User: The target is the molybdopterin synthase sulfur carrier subunit from Gammaproteobacteria.

Target sequence: MIRVFLPSQLDDYTDRVRELEMELSAEEGKLLVLADVIAELERRYKGVAFRIVDEHGNIRRHIAMFVGDTMVRTLDAPLTGNSRVQIVGALSGG

Starting minibinder: SNEIAKFTVSEAAGLWKVTRTMINFLEKKGIGEEDIKILSERLERFENGKLTKDDAKILRKVFAKVNEKYGDQLGFDEELKKFLKDFIASN

Predicted starting complex, target first:
């Protein structure tokens, strides 16, 4: 089970769900990647992916993502079927 | 020293969130151009795993300055306020 932690900025899209689990598997010989988690989030919560990733596949400036203890900069970051993913959002000023 | 600063994931998330929020706030208000530059350069180093211990000391000073002057407007919850207080005091 992959554990995913969501920032409060997504509350309107997730009906205030901030922690969830996913069972994801890759095709034999392929890696699970962070993009697979984002795709499953979008399947569960329509519109959520665009709030955290732009149309070019870049993580948005006000969003950071961690896989385990490591901040990741791209969606091709590898993960396992029991990884911890944390999505953090900065506040907007004023 | 150019020694890389080390953080737990909880500290790293807090550091990122405080730094990005302060930059967003200052940019939106149109103030603190020098502080924005200092914060932005170090945030990029942090995001690339290259924040040094000297960089962290500089961040603590700017955090203390911005928090003293604008802390009530930053919108941090109690957990993030505690992180910020502890981070500023750590050296």
């Amino acid at each position: 089970m992959i554990r995913v932690f969501l920032p409060s900025q997504l509350d309107d899209y997730t009906d205030r769900v901030r922690e969830l689990e996913m069972e994801l598997s890759a095709e034999e010989g392929k890696l699970l990647v962070l993009a697979d988690v984002i795709a499953e989030l979008e399947r569960r919560y329509k519109g959520v992916a665009f709030r955290i990733v732009d149309e070019h596949g870049n993580i948005r400036r006000h969003i950071a993502m961690f896989v385990g203890d490591t901040m990741v900069r791209t969606l091709d970051a590898p993960l396992t079927g029991n990884s911890r993913v944390q999505i953090v959002g900065a506040l907007s000023g004023g | 020293s150019n020694e890389i600063a080390k953080f737990t994931v909880s500290e790293a998330a807090g550091l990122w969130k405080v730094t990005r929020t302060m930059i967003n706030f200052l940019e939106k208000k149109g103030i603190g151009e020098e502080d924005i530059k200092i914060l932005s350069e170090r945030l990029e180093r942090f995001e690339n795993g290259k924040l040094t211990k000297d960089d962290a000391k500089i961040l603590r000073k700017v955090f203390a300055k911005v928090n003293e002057k604008y802390g009530d407007q930053l919108g941090f919850d109690e957990e993030l306020k505690k992180f910020l207080k502890d981070f500023i005091a750590s050296n």

Model: All structures and binding outcomes here are predictions, with no measurements behind them.

User: Classify the binder's E27Y mutant as affinity-enhancing, affinity-reducing, or neutral.

Model: Strongly affinity-reducing, by prediction. Glu27, on binder helix 1, forms a salt bridge with target Arg61, which neutral tyrosine cannot do. That may explain the drop, but the mutant has no reliable modelled placement.

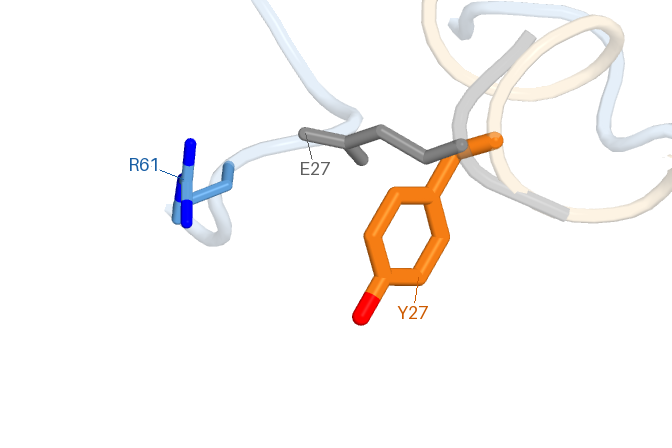
E27Y beside target Arg61, with the old side chain gray, the new one orange and target residues blue. Throughout, dashed lines are the polar contacts of just the one model drawn; the text counts only contacts that most of the models share.

User: Is K17Y+R20Y+T21M harmful or helpful?

Model: Very harmful, the prediction suggests. Originally, binder Lys17 touches target Val88 and Leu91, binder Arg20 meets target Arg61 and Ala90, and binder Thr21 hydrogen-bonds to the target's Leu91 backbone. The mutant's position is uncertain, and no substitution can be singled out.

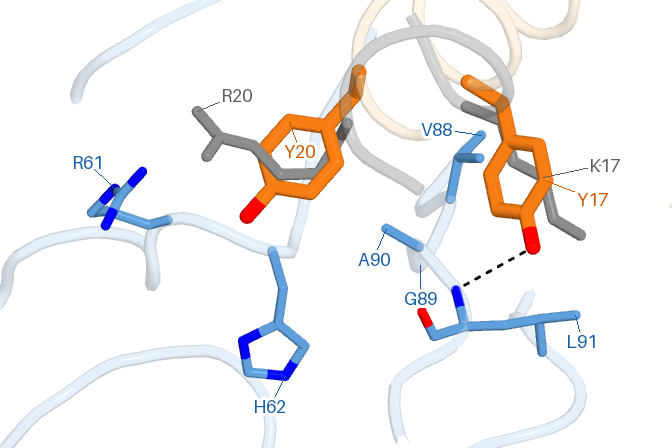
K17Y+R20Y with target Arg61, His62 and Val88 through Leu91.

User: Is K17Y alone predicted to bind less well than the running best?

Model: Yes, much weaker binding is predicted. An aromatic ring may fit poorly beside target Val88 and Leu91, though no dependable complex emerges to confirm it.

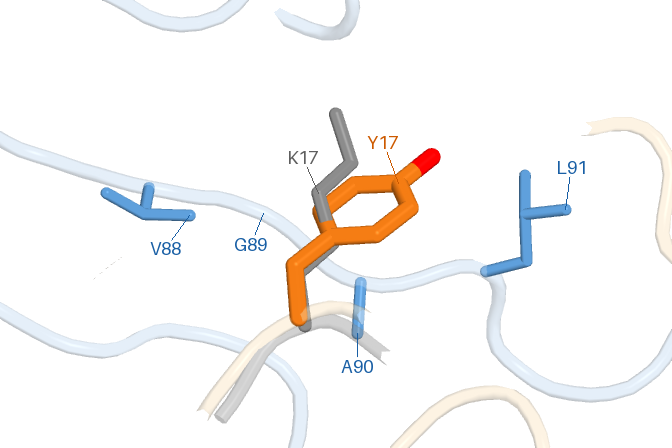
K17Y with target Val88 through Leu91.

User: Tell me what A12S does to affinity.

Model: It sharply lowers predicted affinity. Both alanine and serine rest against target Phe66, but a hydroxyl is probably costly to bury against that nonpolar ring. Binder Arg20 and Glu47 also lose their packing against target Arg61 and Arg73, respectively.

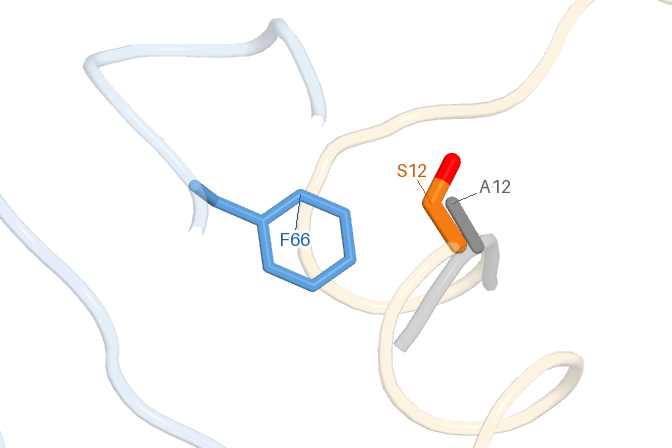
A12S beside target Phe66.

User: Should I expect N24Y to boost binding?

Model: No, expect a steep decline. Binder Asn24 hydrogen-bonds to the backbone of Leu91 in the target's C-terminal tail, whereas tyrosine merely leans on that residue. Binder Arg20, Thr21 and Phe25 lose packing too, suggesting that the bulky ring disturbs the surrounding fit.

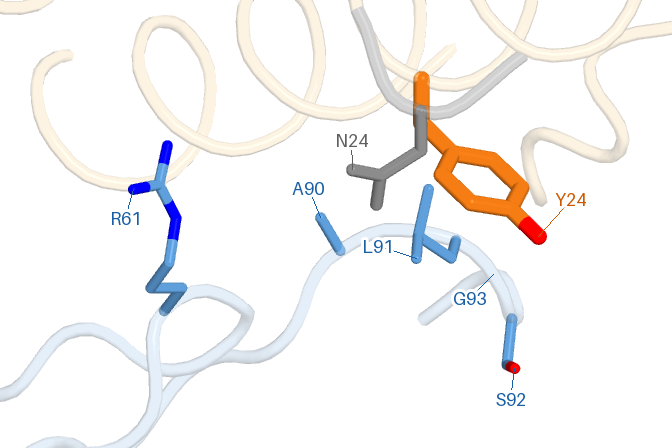
N24Y with target Arg61 and Ala90 through Gly93.

User: How would K17I+T21S+L74A change the interaction?

Model: It is predicted to strengthen it, so this mutant replaces the start as the running best. Binder Ile17 keeps contact with target Val88 but lets go of Leu91. Binder Ser21 preserves threonine's hydrogen bond to the target's Leu91 backbone, and position 74 only grazes that leucine either way. Isoleucine plausibly suits the nonpolar valine better than lysine does, but its contribution is not isolated.

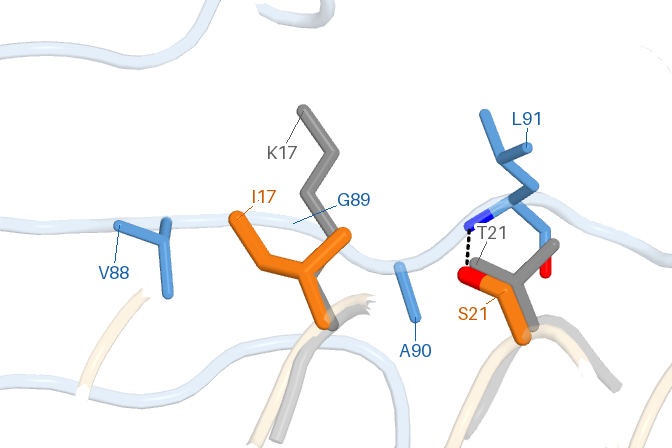
K17I+T21S with target Val88 through Leu91.

User: Classify I17W+K28L as affinity-enhancing, affinity-reducing, or neutral.

Model: Markedly affinity-reducing, as modelled. Binder Trp17 retains target Val88, reaches Leu91 and hydrogen-bonds to the Gly89 backbone, while replacing binder Lys28 removes a bond to the target's Gly94 backbone. Target Leu91 trades binder Phe76 for Asp77 and Leu80, and binder Trp16 loses target Gly89. The added contacts may come at the price of a displaced tail.

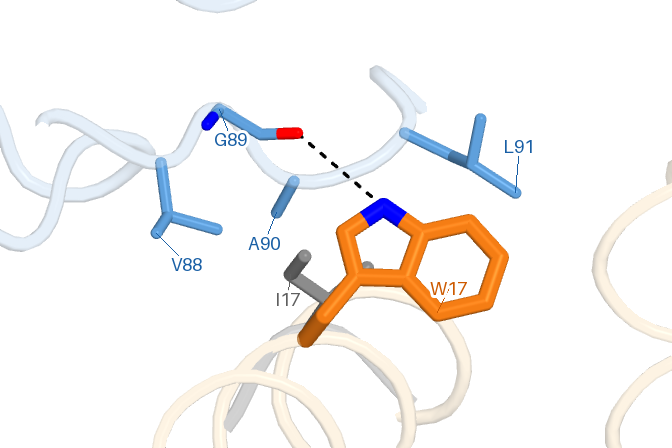
I17W with target Val88 through Leu91.

User: Is V9D+A13G+E27K harmful or helpful?

Model: Severely harmful, according to the prediction, with no trustworthy bound arrangement. Binder Val9 and Ala13 normally cover target Phe66. Each substitution is suspect: aspartate could repel target Asp69, glycine could loosen the helix, and lysine could repel target Arg61.

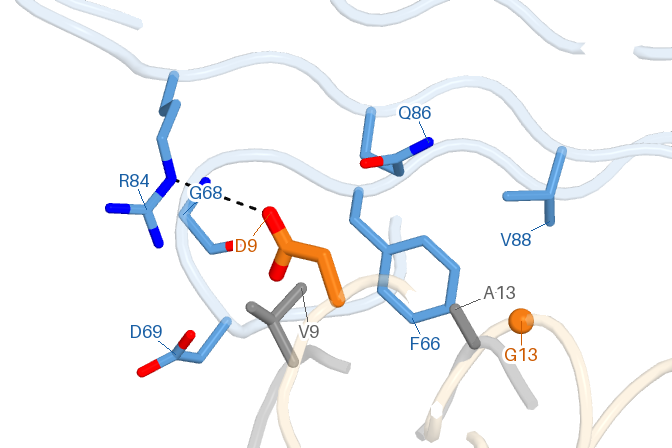
V9D+A13G with target residues including Phe66, Asp69 and Val88.

User: Would A74L+D86S be expected to bind less well than the running best?

Model: No, better binding is expected, and both substitutions carry forward. The restored binder Leu74, like alanine, only brushes target Leu91, and binder position 86 has no lasting target contact before or after. Binder Asn24 gains contact with target Ser92, but the contacts do not clearly explain the improvement.

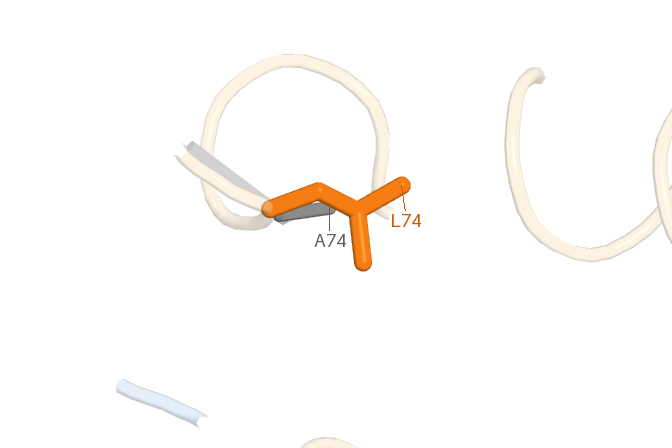
A74L, with no target residue near enough to draw.

User: Tell me what I17Q does to affinity.

Model: It lowers computed affinity. Glutamine keeps the contact with target Val88 and adds a hydrogen bond to the target's Gly89 backbone, yet binder Glu47 loses its salt bridge to target Arg73. The new bond may not repay the cost of burying a polar amide.

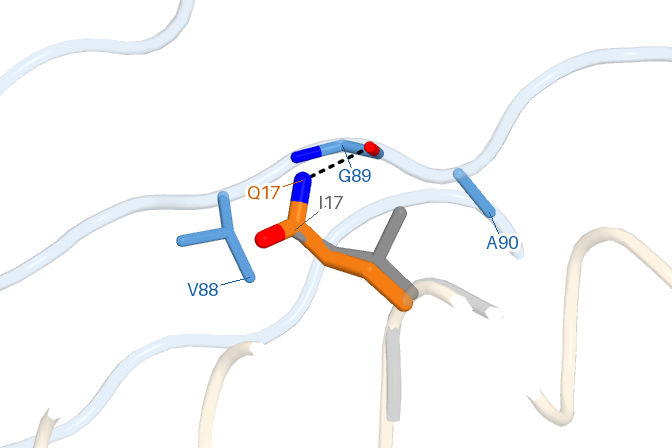
I17Q with target Val88, Gly89 and Ala90.

User: Should I expect A13M to boost binding?

Model: Yes, a boost is predicted, making this the running best. Alanine reaches only target Phe66, while methionine extends to target Gln86 and Val88 as well. Its long, flexible side chain probably covers these strands more fully. Binder Lys28 also picks up a hydrogen bond to the target's Gly94 backbone.

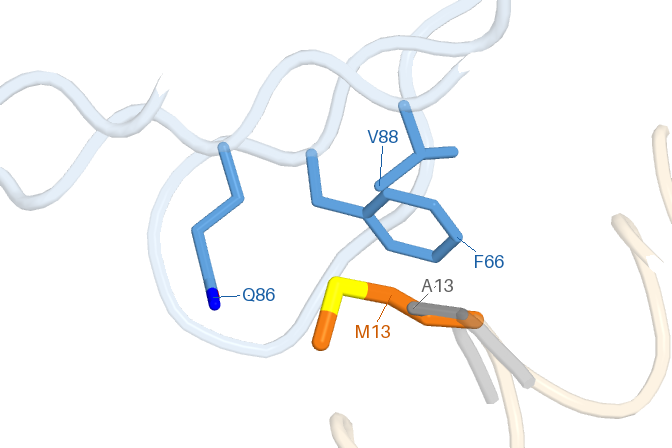
A13M with target Phe66, Gln86 and Val88.

User: How would S21M+F76L change the interaction?

Model: It would be expected to weaken it greatly. Binder Met21 touches target Ala90 and Leu91 but lacks serine's hydrogen bond, and binder Leu76 falls short of target Leu91, which phenylalanine reaches. Binder Asn24 and Lys28 also lose their bonds to the tail's backbone, suggesting a looser hold along its length.

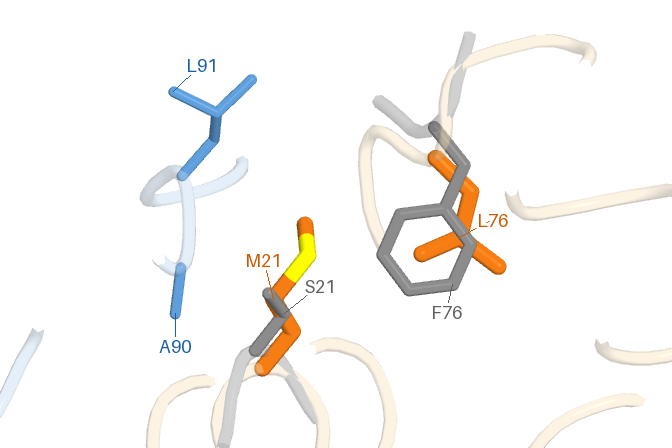
S21M+F76L with target Ala90 and Leu91.

User: Classify N24T as affinity-enhancing, affinity-reducing, or neutral.

Model: Roughly neutral, by prediction, so the running best keeps Asn24. Threonine gives up a hydrogen bond to target Arg61 but retains the one to the target's Leu91 backbone. Its compact shape seems acceptable, although binder Lys28 and Phe76 lose some tail contact.

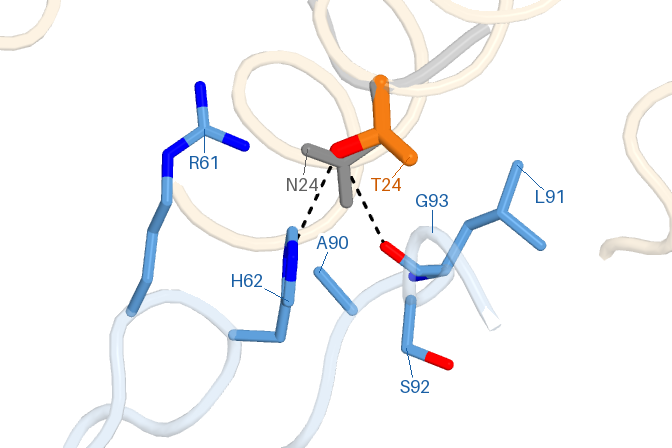
N24T with target residues including Arg61, Leu91 and Ser92.

User: Is N24I+K28T+N48D harmful or helpful?

Model: Neither, as modelled, and it is not carried forward. Binder Ile24 still touches target Ser92 but loses asparagine's hydrogen bonds, and binder Thr28 no longer holds the tail. Binder Asp48 turns a hydrogen bond with target Arg73 into a salt bridge, which may offset those losses.

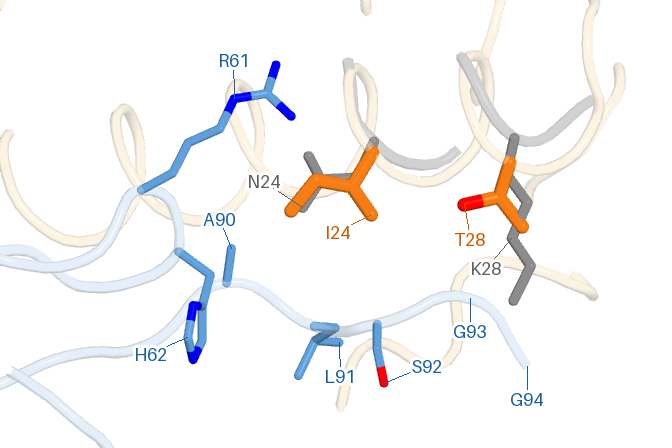
N24I+K28T with target Arg61, His62 and Ala90 through Gly94.

User: Is M13Q+F46V predicted to bind less well than the running best?

Model: Yes, weaker binding is predicted. Binder Gln13 still meets target Phe66 and Val88, and now hydrogen-bonds to target Gln86. However, binder Val46 loses phenylalanine's contact with target Met71, and binder Ala12 parts from target Phe66. Reduced nonpolar packing is a likely cause, though either substitution could be responsible.

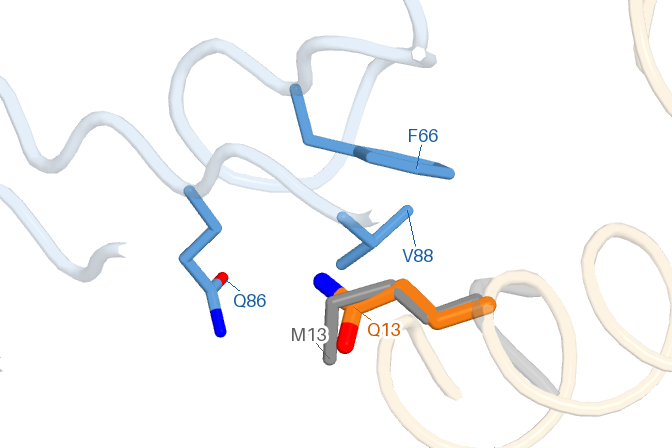
M13Q with target Phe66, Gln86 and Val88.

User: Tell me what V9S+W16L+R20W does to affinity.

Model: It lowers predicted affinity drastically, leaving the binder's placement unresolved. Binder Trp16 normally spans target His62 through Ala64, Met71 and Val88 through Ala90, a space leucine probably cannot fill. A polar serine near target Phe66 and a bulky tryptophan near target Arg61 could also contribute.

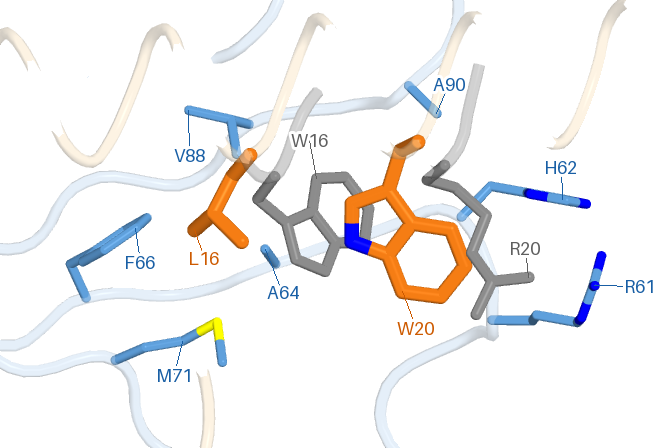
W16L+R20W with target residues including Arg61, Ala64, Met71 and Val88.

User: Should I expect F46L+E47L+F76S to boost binding?

Model: No, expect a large decline. Binder Leu46 loses target Met71, and binder Ser76 loses target Leu91, although binder Leu80 now touches it. Binder Leu47 still lies against target Met71 and Arg73 but cannot form glutamate's salt bridge. Hydrogen bonds to the tail disappear too, so the cause may be shared.

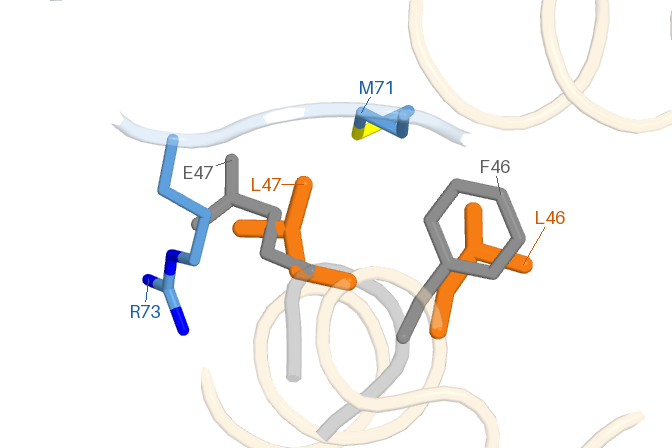
F46L+E47L with target Met71 and Arg73.

User: How would M13A+K53E change the interaction?

Model: It is predicted to weaken it substantially. Binder Ala13 keeps target Phe66 but gives up Gln86 and Val88, and binder Val9 slips off target Phe66. That fits the earlier gain from A13M. Binder position 53 makes no stable target contact either way, though its charge reversal may still matter.

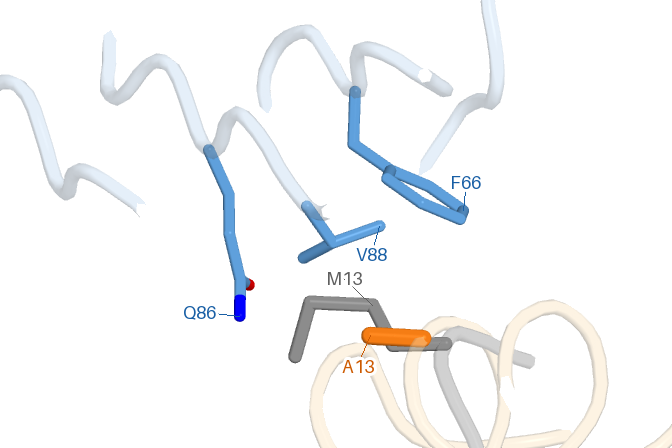
M13A with target Phe66, Gln86 and Val88.

User: Which design ranks highest, and what does this target want from a binder?

Model: The best differs from the start by A13M+K17I+T21S+D86S. It is predicted to bind far better, with a confidently modelled interface.

Final sequence: SNEIAKFTVSEAMGLWIVTRSMINFLEKKGIGEEDIKILSERLERFENGKLTKDDAKILRKVFAKVNEKYGDQLGFDEELKKFLKSFIASN

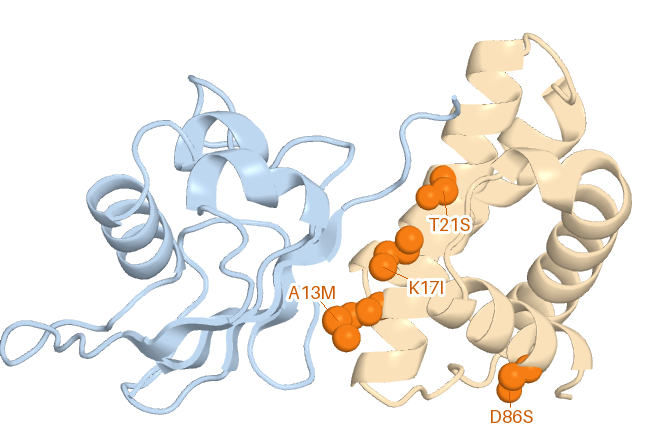
The final complex, with the target pale blue, the binder pale orange and side chains that differ from the start as orange spheres.

The predictions favor a nonpolar face on binder helix 1, made of Val9, Ala12, Met13, Trp16 and Ile17, over the target's strands around Phe66 and Val88. Position 12 appears to want a small nonpolar side chain, 13 a long one, and 17 an aliphatic one. The large ring at 16 looks central, though it is never changed alone.

Along the target's tail, they favor a small hydrogen-bonding residue at binder position 21 and a compact one at 24, with binder Phe76 against target Leu91. Binder Lys28 reaches the tail's end but is dispensable in one combination. Elsewhere, they favor keeping binder Phe46 against target Met71, and binder Glu27 and Glu47 opposite target Arg61 and Arg73.

They disfavor serine at binder position 12, glutamine at 17, and tyrosine at 17, 24 or 27. An added hydrogen bond is no assurance of better predicted binding when contacts elsewhere are lost.